The surface covered by the binder is a face of beta strands and adjoining loops, where hydrophobic side chains lie among charged ones. It belongs to a type six secretion immunity 3 domain-containing protein from Bacteroidota, and the sequence shown may be one domain of that protein.

Target: MKVKLIVLFAITLLLSCNSNKKDFKQVLLLENLFELESKTLNIKLMIPQKHHIFKNEDRLTIDLNPNGRAIRQFGIAKFQSNIKKEKYTESYTFENGFTLSYYTFSEAGGSGGTEYRMEGILESQEEVFKIVSIDQKELGKGEPEYCLKYLSTIKRIK

The starting nanobody: QVQLVESGGGLVQAGGSLRLSCAASGSLSDDGSVGWYRQAPGKQRELVATIYEGVLVRYADSVKGRFTISRDNAKNTVYLQMNSLKPEDTAVYYCRHLERSGGINRVYWGQGTQVTVSS

Predicted complex (target, then binder):
């Protein structure tokens, strides 16, 4: 085998081995994306092309299943209160300079099914946001952490 | 122990606007939800709009694009801006706060404010 083929094969294997890691750039290349800007939150991020957005002065709600019955939504709001760090048992540091401290839980839905939820605090040296995510399933397990790949694309507008 | 007081209801012609306010006697928790429900005569009380976990906003399909919920934490007040009102929006509107604490949900309701939309 030529050296170039071996290096390409090794790179391909590394990319395949990294499929279990949070390599959001690779996963996002497979999606049709829309750049959402919020001047009031002073951020922009990439989200799926199919969406509906509710904007307020200090928060965004991003509905990723606007025409369906099952809820898949996440939200970003300006920091509102003191943080209780003890309940946030998970942490993820993004390459964009933010760190998310979070936890997941589930609750029964009103009409049946289960709402799988994530609550977290997304922070940098200059900014703090509260993050909430819902992934409702009637069958199977929801993954409310689906929003992490979109949070990884957050940039300040300035 | 939280008291909720609605205001801003009244009579308005179809196509008009109203802004409802819900003043809370204390701080509204971000753990849970706060929002608006309504009940028309002979019907069950239904969700209109809610702010969930201090972040997510949900609306009933019948009001999407016409109604906007907002919150002023400094004033402990939740608002419902109602535009393009229809006779079908006629109801008593209630402020509701669900407080999640220690695995227990506590529900607080206001007394309600009447909204009447004439054709």
């Amino acid at each position: 085998m030529k050296v170039k083929l071996i290096v390409l094969f090794a790179i391909t294997l590394l990319l395949s081995c990294n499929s279990n890691k949070k390599d959001f750039k690779q996963v996002l290349l497979l999606e049709n994306l829309f750049e959402l800007e919020s001047k009031t939150l002073n951020i922009k991020l990439m989200i799926p092309q199919k969406h509906h957005i509710f904007k307020n002065e200090d928060r965004l709600t991003i509905d990723l299943n606007p025409n369906g019955r099952a809820i898949r939504q996440f939200g970003i709001a300006k920091f509102q209160s003191n943080i209780k760090k003890e309940k946030y048992t998970e942490s993820y540091t993004f390459e964009n300079g933010f760190t998310l401290s979070y936890y997941t839980f589930s609750e029964a839905g009103g009409s049946g099914g289960t709402e799988y939820r994530m609550e977290g605090i997304l922070e940098s040296q200059e900014e703090v946001f509260k993050i909430v995510s819902i992934d409702q399933k009637e069958l199977g397990k929801g993954e409310p952490e689906y929003c992490l790949k979109y949070l990884s694309t957050i940039k300040r507008i300035k | 122990q939280v008291q909720l007081v609605e205001s801003g209801g009244g009579l308005v012609q179809a196509g008009g606007s109203l802004r409802l306010s819900c003043a809370a006697s204390g701080s509204l928790s971000d753990d849970g939800s706060v929002g608006w429900y309504r009940q028309a005569p002979g019907k069950q009380r239904e969700l209109v709009a809610t702010i969930y976990e201090g972040v997510l906003v949900r609306y009933a399909d019948s009001v999407k694009g016409r109604f906007t919920i907002s919150r002023d934490n400094a004033k402990n007040t939740v608002y419902l801006q109602m535009n393009s009102l229809k006779p079908e929006d006629t109801a008593v509107y209630y402020c509701r706060h669900l407080e999640r604490s220690g695995g227990i949900n506590r529900v607080y309701w206001g007394q309600g404010t009447q909204v009447t939309v004439s054709s």

Numbering runs sequentially along each chain, without an antibody numbering scheme. All structures and binding outcomes here are computed, not measured.

At the start, the nanobody's CDR2 loop makes most of the contacts, lying across the target's Thr61, Phe74, Val132 and Ile134. Each variant is built on the template, the best design so far, and compared with it. Mutations always refer to the binder.

## Variant 1

With D31F, L56I and N105I, the predicted interaction loses strength against the template. In CDR1, Asp31 gives up a salt bridge to the target's Lys87. In CDR2, Leu56, which rests on the target's Thr61, Phe74, Val132 and Ile134, changes its branching. Asn105 in CDR3 has no stable contact to lose. The variant has no reliable docked model, so the cause remains open.

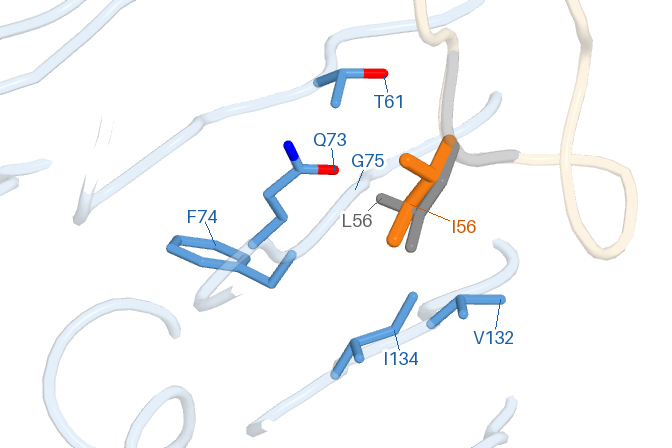
L56I near the target's Thr61, Phe74, Val132 and Ile134, with the old side chain gray, the new one orange and target residues blue. The close-ups each come from a single predicted structure, whose polar contacts are dashed; the text counts only contacts that most of the models share.

## Variant 2

The L56Y, R58P and Y59T variant is predicted to bind far worse. In the template, Arg58 lies against the target's Ile71 and pairs with Glu115, while Tyr59 touches the target's Phe54. Proline removes the charge and constrains the backbone, threonine offers less surface, and tyrosine at 56 may overfill leucine's place. No dependable pose emerges to distinguish these possibilities.

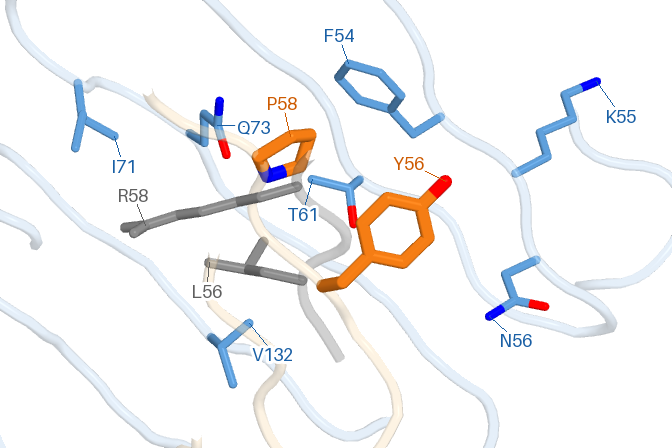
L56Y and R58P with the target's Thr61, Ile71, Gln73 and Val132.

## Variant 3

For D30Y, E53L, L56W and Y59M, predicted binding deteriorates sharply, and the binder's placement becomes uncertain. Leucine cannot keep Glu53's salt bridge to the target's Arg117, and tryptophan adds considerable bulk at 56. Position 30 bonds to the target's Lys130 through backbone atoms, so the effect of its new side chain is harder to judge.

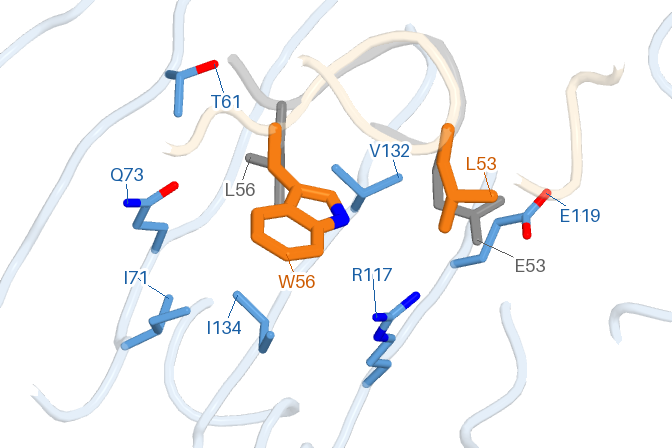
L56W and E53L with the target's Arg117, Glu119, Val132 and Ile134.

## Variant 4

Together, D30E, Y52W, L56V and R58H seem to hurt predicted binding badly. The template's Tyr52 hydrogen-bonds to the target's Arg117 and leans on Ile134. Tryptophan changes both its outline and its polar group, valine shortens the reach of position 56, and histidine is a poor substitute in Arg58's salt bridge. These are plausible costs, but no trustworthy pose confirms them.

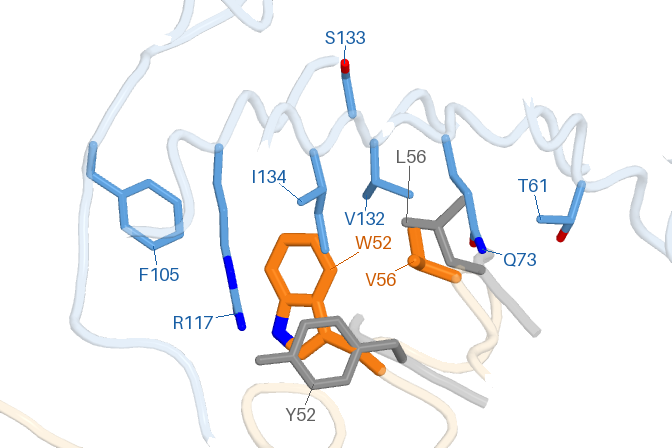
Y52W and L56V with the target's Thr61, Arg117, Val132 and Ile134.

## Variant 5

Applied to the template, D30S, D31E, Y52H and V57H strongly disfavor binding in the prediction. Val57 ordinarily sits against the target's Arg59 and makes a backbone hydrogen bond with Thr61. Histidines at 52 and 57 put polar rings at these packing sites, which may contribute, though the complex cannot be modelled with confidence.

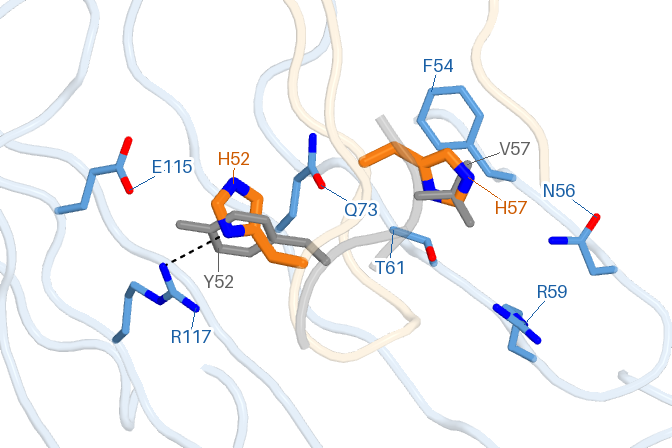
V57H and Y52H with the target's Arg59, Thr61, Glu115 and Arg117.

## Variant 6

D31E, V57I and Y59F leave the predicted affinity about unaltered. Glu31 keeps the salt bridge to the target's Lys87 without the close approach to Glu119. Ile57 retains valine's contacts and also reaches the target's Phe54 and Lys55. Phe59 still meets that Phe54, suggesting that the tyrosine hydroxyl is dispensable. The extra packing brings no clear gain, so the starting design remains the template.

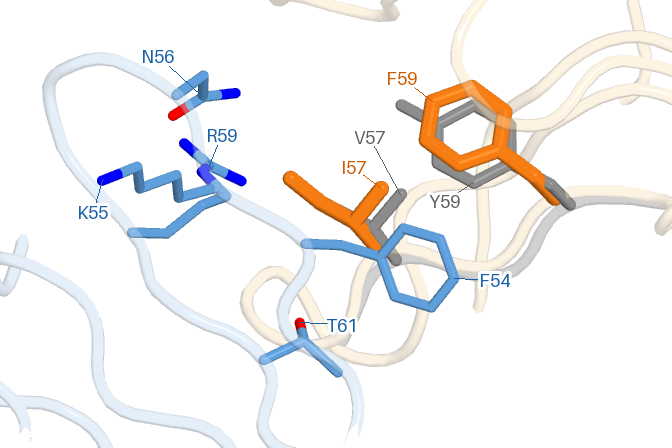
V57I and Y59F with the target's Phe54, Lys55, Arg59 and Thr61.

## Variant 7

With E53S, L56I and R100Q, the predicted interaction gains greatly in strength. Glu53 pairs with the target's Arg117 but also sits near the like-charged Glu119. Ser53 gives up the salt bridge and hydrogen-bonds to Glu119 instead, turning a likely repulsion into an attraction. Ile56 keeps leucine's partners and adds the target's Gln73 and Gly75. In CDR3, where Arg100 only grazes the target, Gln100 settles against Tyr103 and Phe105 and makes a backbone hydrogen bond with Lys87.

The binder also shifts. Its Gly32 forms backbone hydrogen bonds with the target's Arg117 and Glu119, and Tyr52 bonds to Glu115, while contacts with the target's Phe54 disappear. No single mutation can be credited, and L56I also appears in the weaker variant 1. All three are carried into the new template.

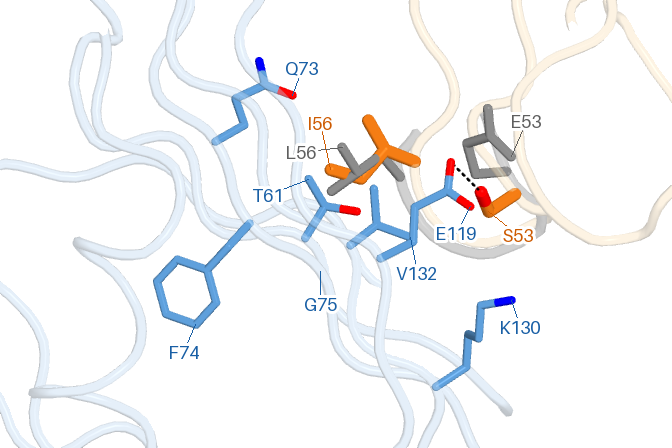
L56I and E53S with the target's Gln73, Phe74, Glu119, Lys130 and Val132.

## Variant 8

The D31F, L98N and N105I variant is expected to bind much worse. Phe31 trades salt bridges with the target's Lys87 and Lys130 for packing against Tyr88, Glu119, Gly120 and Lys130. The binder's Ile105 replaces a hydrogen bond to the backbone of the target's Ser106 with packing on Phe105. Leu98 in CDR3 covers the target's Phe105 and Glu107, whereas Asn98 only hydrogen-bonds to Glu107. Gly32 loses its backbone bonds too. A new polar contact may be poor compensation for these losses.

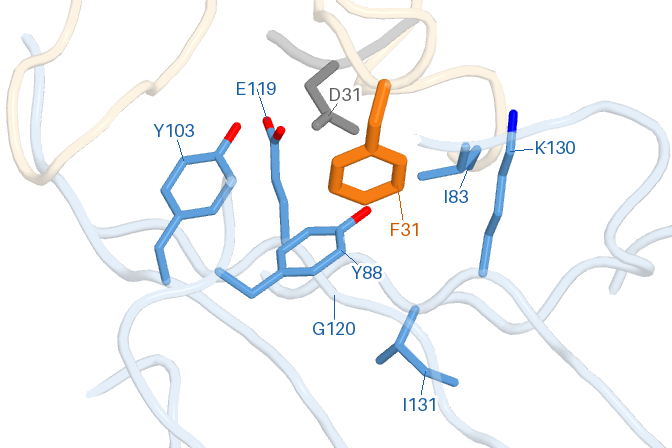
D31F with the target's Tyr88, Glu119, Gly120 and Lys130.

## Variant 9

For D31F, G54W, R58F and N105I, predicted binding improves. Phe31 lies against the target's Glu119, Gly120, Ile121 and Lys130, removing another negative charge from beside Glu119. The binder's Ile105 again meets the target's Phe105. Phe58 preserves arginine's contact with the target's Ile71, while Trp54 only brushes Arg59 and Lys130. Nearby, the binder's Asp30 gains contacts with the target's Phe79 and Lys130, and Ser33 bonds to Arg117.

Variant 8 shares D31F and N105I, so the different outcome arises from keeping Leu98, adding Trp54 and Phe58, or both. The contacts make Leu98 a reasonable suspect without isolating it. This variant becomes the template.

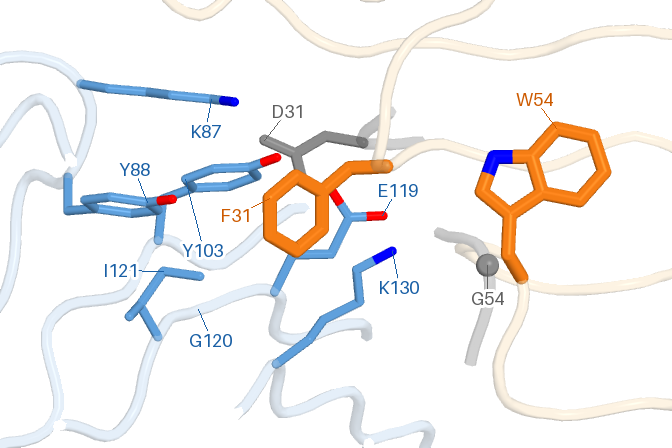
D31F and G54W with the target's Glu119, Gly120, Ile121 and Lys130.

## Variant 10

The combination F31R, G32D, Y52F and F58K seems to do great harm to predicted binding, leaving no credible pose. Arg31 would bring positive charge toward the target's Lys130, and Asp32 negative charge toward Glu119. Phe52 lacks the hydroxyl for bonding to the target's Glu115, and Lys58 replaces the ring that rests on Ile71. Any of these could matter.

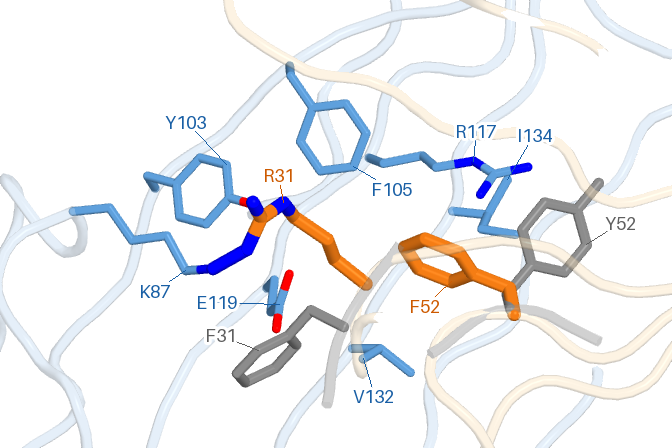
F31R and Y52F with the target's Lys87, Arg117, Glu119 and Ile134.

## Variant 11

Applied to the template, G32E, Y52L, S53E and R96K heavily disfavor modelled binding. Glutamates at 32 and 53 both sit at positions that bond to the target's Glu119, inviting repulsion. Leu52 loses tyrosine's ring and hydroxyl, while Lys96 shortens the CDR3 side chain that pairs with the target's Glu107. The docking is too uncertain to show which contacts fail.

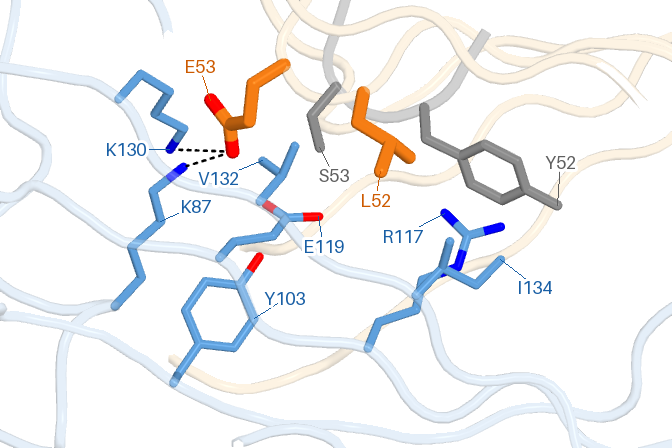
S53E and Y52L with the target's Arg117, Glu119, Val132 and Ile134.

## Variant 12

S53M, F58Y and I105A leave the predicted affinity severely compromised. Methionine cannot reproduce Ser53's hydrogen bond to the target's Glu119, alanine offers little to the target's Phe105, and Tyr58 adds a hydroxyl near Ile71. Without a reliable pose, their separate effects are unknown.

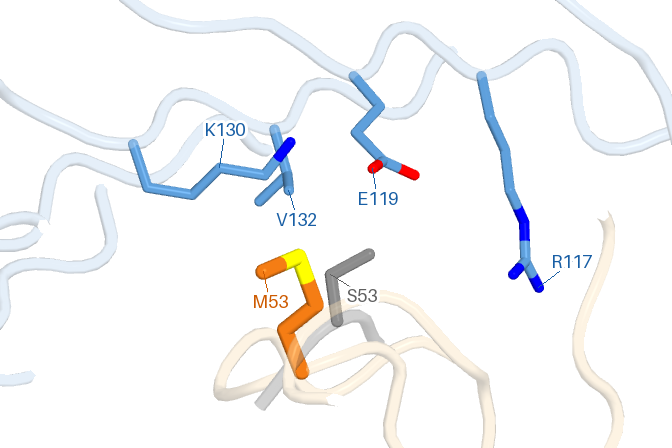
S53M with the target's Arg117, Glu119, Lys130 and Val132.

## Variant 13

With S33K, S53R and F58M, the predicted interaction loses much of its strength, and no convincing placement is found. Both serines make hydrogen bonds in the template, Ser33 to the target's Arg117 and Ser53 to Glu119. Although arginine could pair with Glu119, long positive side chains may be crowded or repelled by the neighboring Arg117 and Lys130. Met58 also removes the ring beside the target's Ile71.

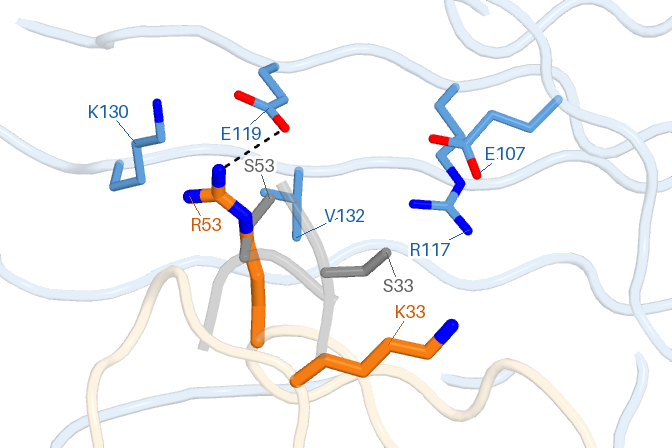
S53R and S33K with the target's Arg117, Glu119 and Lys130.

## Variant 14

The S33N, S53Q, L98Y and Q100P variant is predicted to bind far worse. Asn33 loses the hydrogen bond to the target's Arg117, and Gln53 keeps only its packing on Val132. Tyr98 and Pro100 retain their predecessors' packing, and Tyr98 even bonds to Arg117. However, the binder moves, bringing its Asp30 near the target's Glu119 and taking Phe31 off that residue. Polarity alone seems insufficient at 33 and 53; size may matter too.

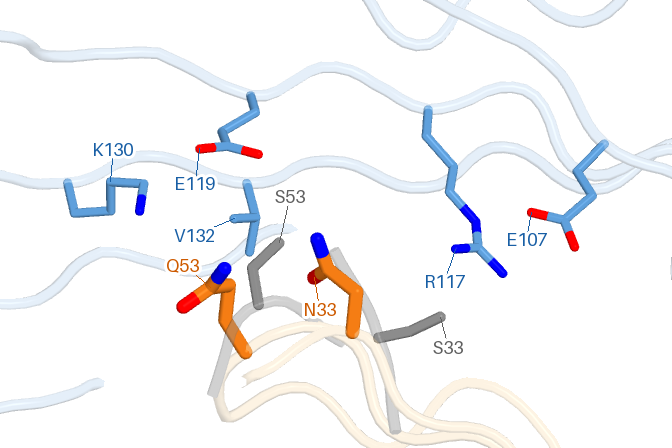
S53Q and S33N with the target's Arg117, Glu119, Lys130 and Val132.

## Variant 15

For F31L, G32R and R96M, predicted binding deteriorates steeply. Leu31 makes no lasting contact where phenylalanine is well packed. Arg32 loses glycine's backbone bonds and merely skims the target's Phe105, and Met96 forfeits the salt bridge to Glu107. The binder shifts and its Asp30 and Ser33 lose contacts as well, suggesting that CDR1 seats as a unit.

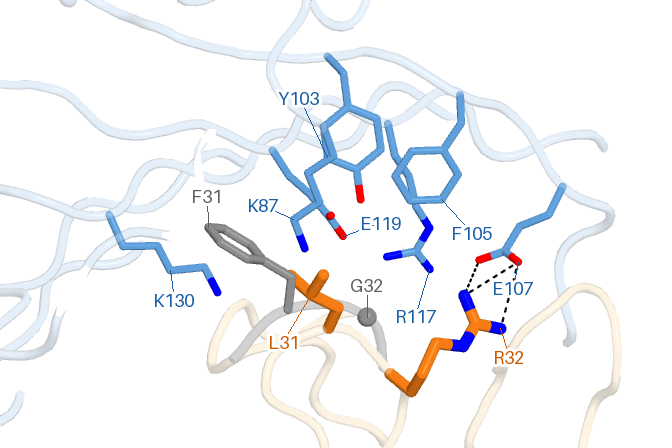
F31L and G32R with the target's Phe105, Glu107, Arg117, Glu119 and Lys130.

## The resulting design

Variant 9 is the best overall. It carries D31F, E53S, G54W, L56I, R58F, R100Q and N105I, has a confidently modelled interface, and is predicted to bind far better than the start.

Final sequence: QVQLVESGGGLVQAGGSLRLSCAASGSLSDFGSVGWYRQAPGKQRELVATIYSWVIVFYADSVKGRFTISRDNAKNTVYLQMNSLKPEDTAVYYCRHLEQSGGIIRVYWGQGTQVTVSS

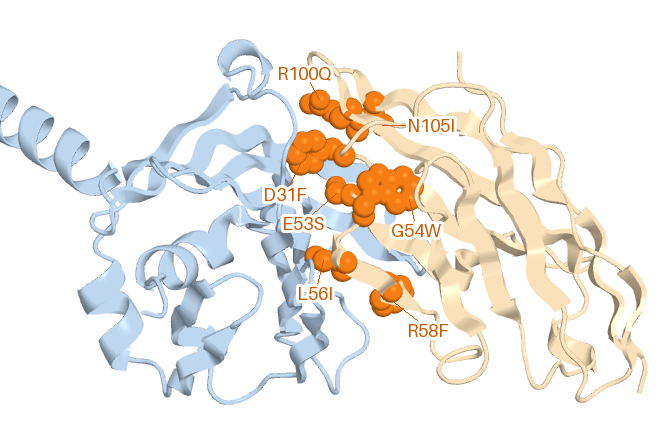
The final complex, with the target pale blue, the binder pale orange and side chains that differ from the start as orange spheres.

The predictions favor small binder residues against the target's Arg117 and Glu119: glycine at 32 and serines at 33 and 53, supplying close hydrogen bonds. Beside them, Phe31 packs toward the target's Ile121 and Lys130, and Tyr52 combines ring packing with a hydrogen bond to Glu115.

Hydrophobic contacts flank this polar center. In CDR2, Val55 and Ile56 cover the target's Val132 region, and Phe58 meets Ile71. In CDR3, Leu98, Gln100 and Ile105 gather around the target's Phe105, while Arg96 pairs with Glu107.

The predictions argue against larger or charged residues at binder positions 32, 33 and 53, aromatic bulk at 56, replacing Tyr52, and giving up hydrophobic packing at 98. Because every variant combines mutations, these preferences are inferences from groups of changes.